Tuning a minibinder against Arabidopsis UBC39

The target is the UBC core domain of putative ubiquitin-conjugating enzyme E2 39 from Arabidopsis thaliana: NWVKDIQKEWKILDKNLPETIFVRACESRIDLLRAVIIGAEGTPYHDGLFFFDIQFPDTYPSVPPKVHYHSGGLRINPNLYKCGKVCLSLISTWTGKKREKWLPKESTMLQLLVSIQALILNEKPYYNEPGYEKSMGTPLGESYSKDYSENVFVFSLKTMH

The starting design is a 92-residue minibinder: RTLLEKAGITQGDINKLKSMLNAAADEKDEDESDRRFDALAKEVVSLFKRKLSGYSMSKKYMIILELLRKHFGGFSASKRKQILLIMLFAIQ

A model of the two together, with the target as the first chain:
């Protein structure tokens, strides 16, 4: 059953991945995949390569996948820690309302990958930090947001070498 | 021009989705909020079937990302999470 659930996920990925997301399985480990997400146009992450290891837990799909970000020692987003932790409501590493969380019968790995691209690697990552949304639209908040985005863009270039 | 314009998604379509999202998310009665989110999900499914059925999944995802960035970027984090997941489910 667990193996069939994982095989179903791989079938979805094989057929439906957007051109900006690449995944690969370890040949000896069906529960582990590696993903590369390309930063989206219109964000400070555009054209950057962001590397993740993702694991299907033994109780998958009752619980969401575990996600590890390869930081390279750089902090580029409030939801992406240097230690590799990824904070996202969909995978229960962040708070969220019921419609923002993992749904065992409906949520997929592909939706998770797109959510990282869309919600974490977004246009104004400064505001991903808790409480900072309150300053959105103010001169000071927008100034900090711009500075953050400029630094992230430079750091993203370093991760590509 | 833009991916949204090429798909035929109009500003009227977008404004309707914004209005429905705000009505659902800002509703204090949980049962009514759930009903409004269900209605929003159905509207997104209908819109995407009409406008995106001829597109590859990769292009559908790119259209969703553009829609979220250009038109929902000023919404709270909670609302952006909610509408993104609704749109992703609609193209499955």

Three binder helices meet the site. Acidic residues on helix 3 face the target's K98 and R99. Helix 4 lies across target P18, V114 and A118, while helix 5 meets the target loop around E100 and the helical surface from Q111 to L119.

All structures and effects here are computed by structure prediction, not measured. Each step substitutes binder residues in the best design so far, called the reference.

1. D34E lengthens an aspartate that forms salt bridges with target K98 and R99. The substitution is computed to be probably unfavorable and is set aside. E34 pairs only with R99, and binder E30 also loses K98, which may account for the cost.

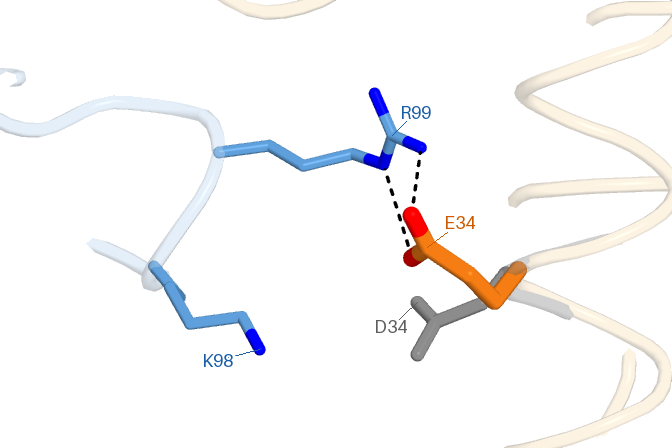
D34E beside target K98 and R99, with the old side chain gray, the new one orange and target residues blue. Only one of the repeated predictions is pictured each time, with dashes for its possible hydrogen bonds; only those that persist from model to model count as bonds in the text.

2. S78H replaces a helix 5 serine that hydrogen-bonds to target E100. It is predicted to weaken binding. Histidine keeps that bond and rests against target K97, but helix 3 loses salt bridges to target K98 and R99, so the penalty may be indirect.

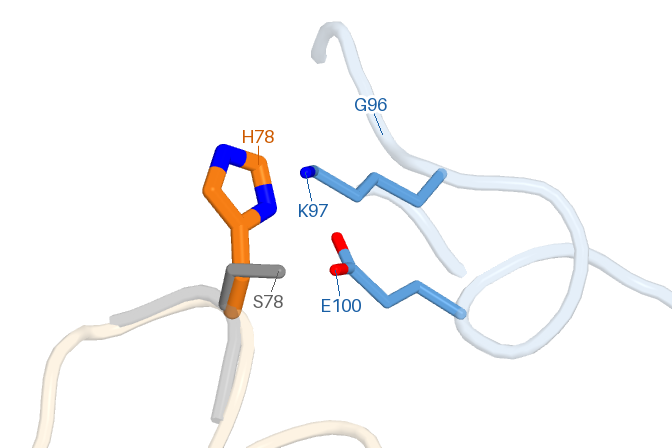
S78H with target G96, K97 and E100.

3. A77K changes a helix 5 alanine whose backbone bonds to target E133. Expected affinity stays about level, and the reference stands. Lysine adds a salt bridge to E133 and bonds to the backbone of target Y127 and N128, with no evident net benefit.

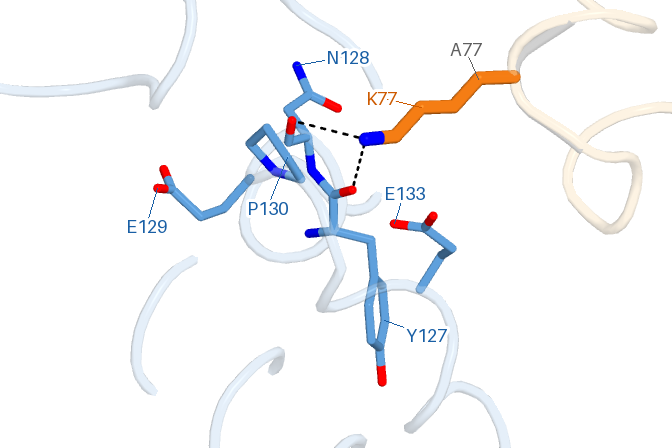
A77K with target Y127, N128 and E133.

4. A77Q changes the same alanine, while R80Q replaces an arginine that only grazes target L119, N122 and E133. The pair is predicted to strengthen binding and becomes the reference. Q77 bonds to the backbone of target Y127, and Q80 remains peripheral. Either the new bond or the removed charge could be responsible.

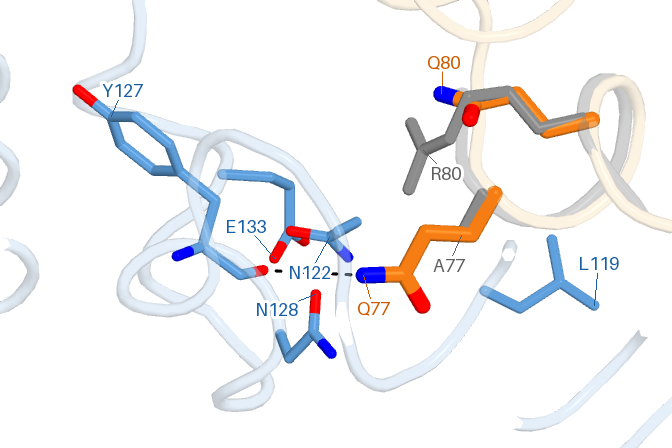
A77Q and R80Q with target L119, Y127 and E133.

5. F37W enlarges the helix 3 ring lying against target R99. The computed effect is neutral, so phenylalanine stays. Tryptophan meets the same arginine, suggesting that the smaller ring already suffices.

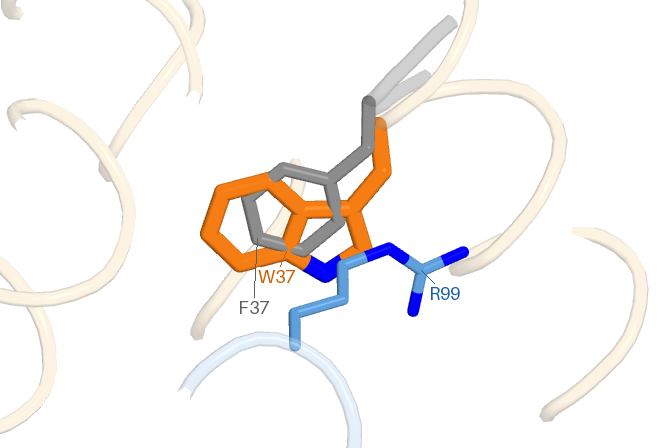
F37W with target R99.

6. S58W replaces a helix 4 serine bonded to the backbone of target E19, and L88E a helix 5 leucine touching target Q111 and V114. Together they are expected to reduce affinity sharply. The binder shifts, W58 meets target N16, E88 hardly engages, and binder D34 and F37 lose contacts with target R99. Bulk at 58, charge beside the nonpolar V114, or both may be to blame.

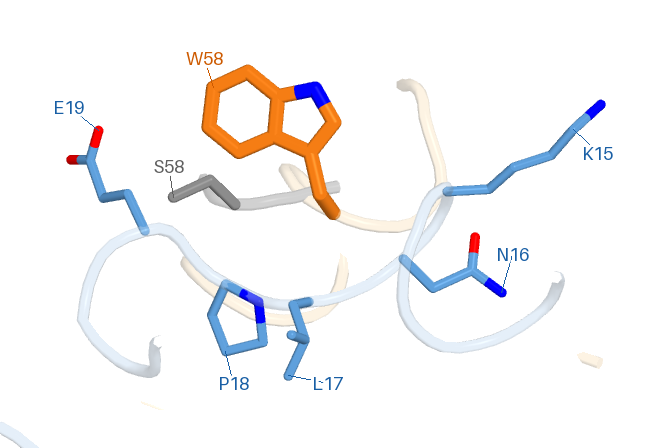
S58W with target N16, P18 and E19.

7. D34W, S78N, K81H and F89N come together. On the target, D34 pairs with K98 and R99, S78 bonds to E100, K81 bonds to S89, and F89 touches E106 and Q111. The set is computed to be strongly unfavorable. H81 preserves the lysine's contacts and N89 bonds to Q111, but W34 cannot form salt bridges and N78 loses the E100 bond. Those losses plausibly contribute, though none is isolated.

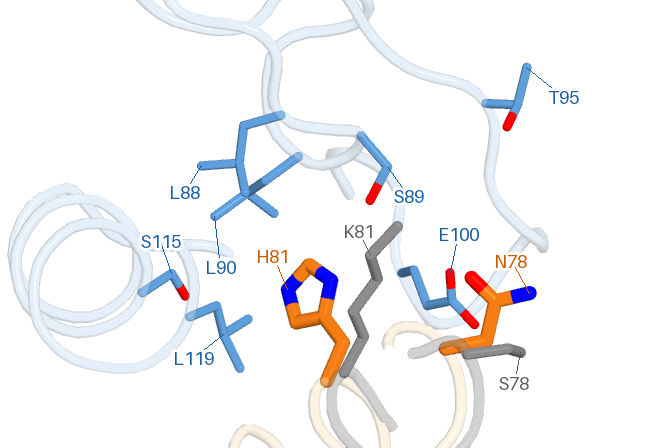
K81H and S78N with target S89, E100 and L119.

8. D34E returns with K81A and L85Q. Binder D34 pairs with the target's basic loop, K81 contacts target S89, E100 and L119, and L85 lies against E100. This combination is expected to enhance affinity and is carried forward. E34 holds target R99, A81 still touches E100, and Q85 bonds to the backbone of target R99 and K101. An amide may suit this polar loop better than leucine, but the credit belongs to the set.

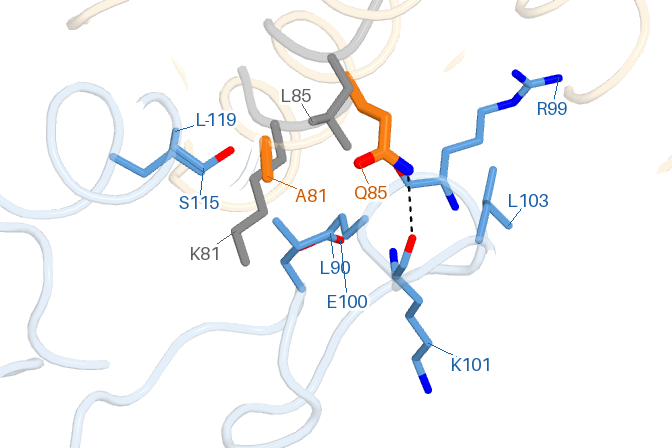
L85Q and K81A with target R99, E100 and K101.

9. L88Q alone replaces the leucine against target Q111 and V114. Binding is predicted to strengthen, giving a new reference. Glutamine keeps both contacts, while binder M62 gains target E19 and binder L65 gains target P18. A neutral amide may fit this partly polar surface and let helix 4 settle differently.

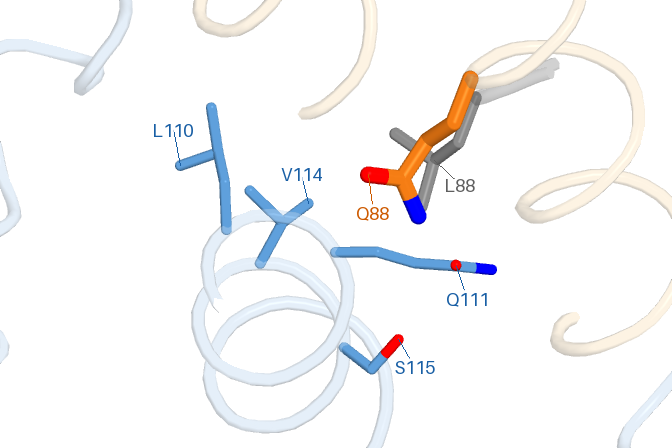
L88Q with target Q111, V114 and S115.

10. T2S, M62E and Q88L alter a loop threonine with no lasting target contact, a methionine lying across target P18, E19 and T20, and the glutamine against target Q111 and V114. The result is computed to be unfavorable. E62 bonds to the backbone of E19 but sits near its negative charge. L88 keeps the same neighbors, yet undoing step 9 could by itself explain the decline.

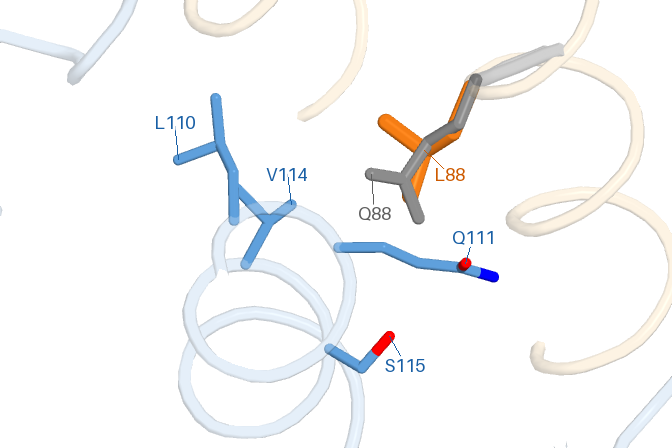
Q88L with target Q111, V114 and S115.

11. R69S, Q77Y and Q88Y replace residues that respectively contact the target's E41 backbone, N79, and Q111 and V114. They are expected to reduce affinity slightly. Y77 nestles against target L88, S89, W94 and L119, Y88 bonds to target T108, and S69 scarcely reaches the target. The tyrosines may partly offset the lost arginine bond.

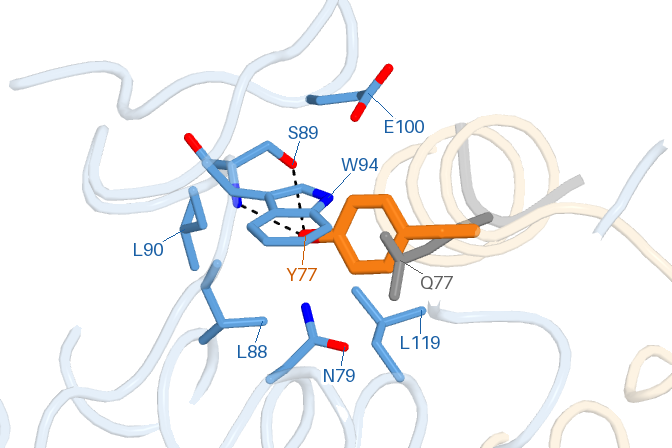
Q77Y with target L88, S89, W94 and L119.

12. Q85L removes an amide bonded to the backbone of target R99, and F89N a ring resting on target L103, E106 and Q111. The prediction is weaker binding. L85 touches target E100 and Q111, and N89 bonds to Q111. Leucine's side chain cannot hydrogen-bond and asparagine covers less surface than the ring, though their shares are unresolved.

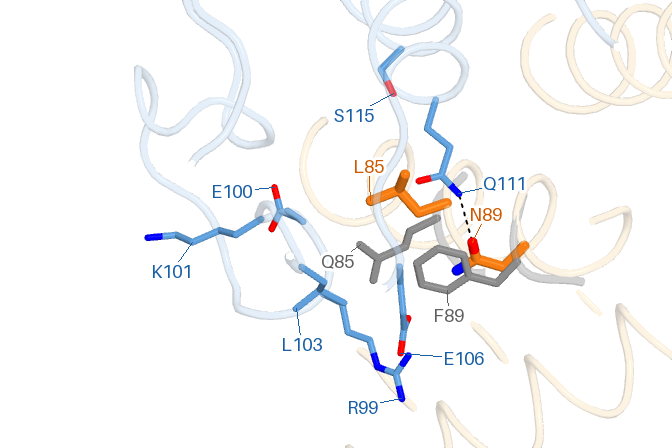
Q85L and F89N with target R99, L103 and Q111.

13. V45K, M57Q, L68H and S78H span all three interface helices. Binder V45 and L68 have no consistent target partner, M57 touches target N16, and S78 bonds to target E100. The group is computed to be favorable and becomes the reference. K45 stays clear, Q57 keeps N16, H68 skims target A118 and L119, and H78 adds target K97. New bonds from binder Q77 and Q82 to the target backbone may help. Since S78H alone was unfavorable in step 2, it cannot simply take the credit.

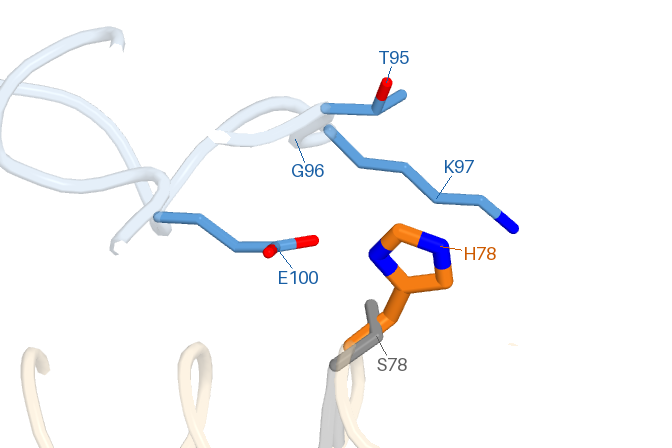
S78H with target T95, K97 and E100.

14. S58A removes a hydroxyl now bonded to the backbone of target L17. Predicted binding is essentially unchanged, and serine stays. Alanine only brushes the target, so the bond appears dispensable.

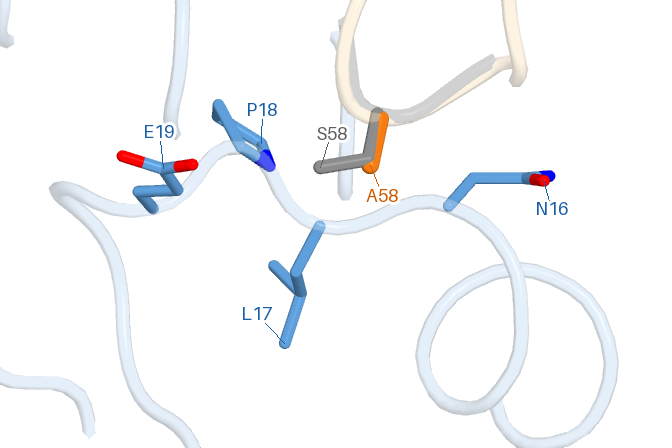
S58A with target N16, L17 and P18.

15. K42D, S58A and H78S change a helix 3 lysine without a regular target partner, the serine bonded to target L17, and the histidine against target K97 and E100. Expected affinity hardly moves, leaving the reference in place. A58 loses its bond, while S78 keeps the one to E100. The histidine's extra contact seems to matter little here.

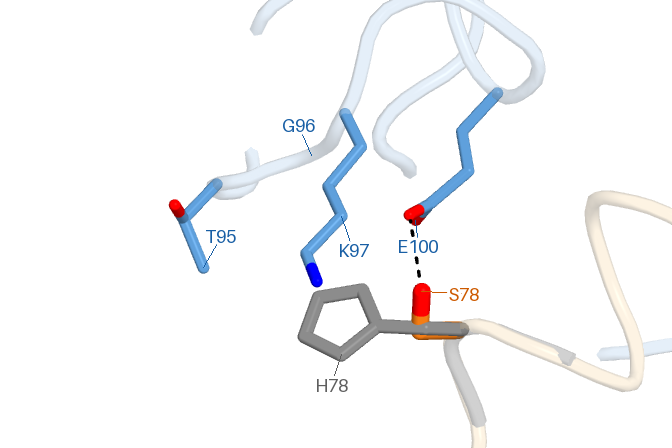
H78S with target K97 and E100.

16. M62Y swaps the methionine spanning target P18, E19 and T20 for a ring. It is computed to be neutral and is not kept. Tyrosine retains E19 and T20, and new helix 4 contacts with target N16 may compensate for losing P18.

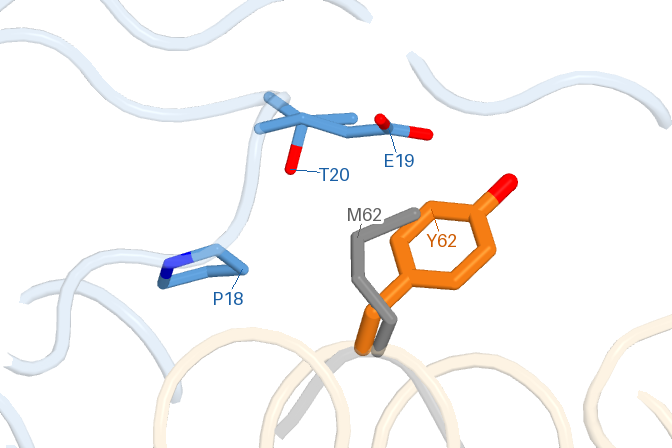
M62Y with target P18, E19 and T20.

17. Y61N shrinks a tyrosine seated on target P18, L110 and V114, while L84Y enlarges a leucine against target S115, A118 and L119. The pair is predicted to weaken binding greatly. N61 keeps only P18, Y84 trades L119 for V114, and binder L65 loses P18 and V114. Disrupted hydrophobic packing is the likely cause, through either substitution or both.

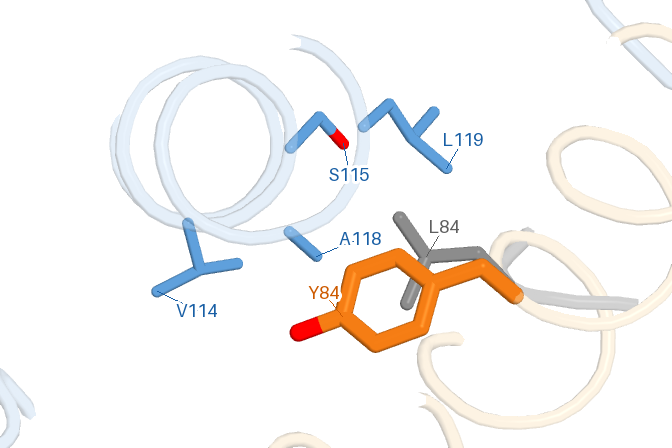
L84Y with target V114, S115, A118 and L119.

18. M62E, H78S and F89N replace the methionine over target P18 to T20, the histidine at target K97 and E100, and the ring on target L103, E106 and Q111. Computed affinity is about the same, and the reference holds. E62 bonds to the backbone of target E19 despite the like charge, S78 to E100, and N89 to Q111. This tolerance suggests that Q88L and Q85L drove the losses in steps 10 and 12, although the backgrounds differ.

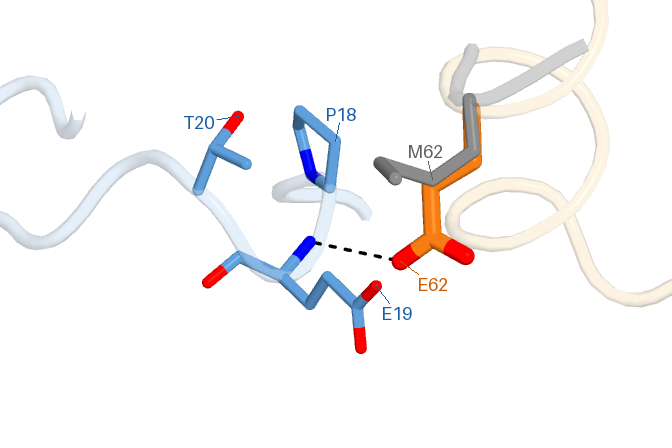
M62E with target P18, E19 and T20.

The best design is the one from step 13, predicted to bind far more strongly than the start: RTLLEKAGITQGDINKLKSMLNAAADEKDEDESERRFDALAKEVKSLFKRKLSGYSQSKKYMIILELHRKHFGGFSQHKQAQILQIMQFAIQ

It carries D34E, V45K, M57Q, L68H, A77Q, S78H, R80Q, K81A, L85Q and L88Q.

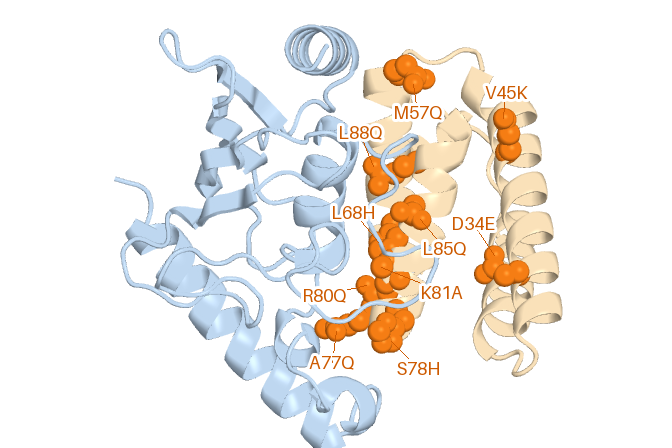
The final complex, with the target pale blue, the binder pale orange and side chains that differ from the start as orange spheres.

For this target, the predictions favor a hydrophobic center bordered by neutral polar side chains. Binder Y61, L65 and L84 cover the target patch around P18, V114 and A118, arguing for a ring at 61 and leucine-sized neighbors. Along helix 5, glutamine is favored most clearly at 88, where it was tested alone and ultimately bonds to target S115. Glutamines at 77 and 85 reach the target backbone, though their support comes from combined substitutions. On helix 3, acids at 34 and 38 and a ring at 37 hold target R99.

Binder positions 62, 78 and 89 tolerate some variation, depending on context. The combinations to avoid, by these predictions, are a small polar residue at 61 with a bulky one at 84, bulk at 58 with negative charge at 88, and loss of the acid at 34 alongside several helix 5 changes.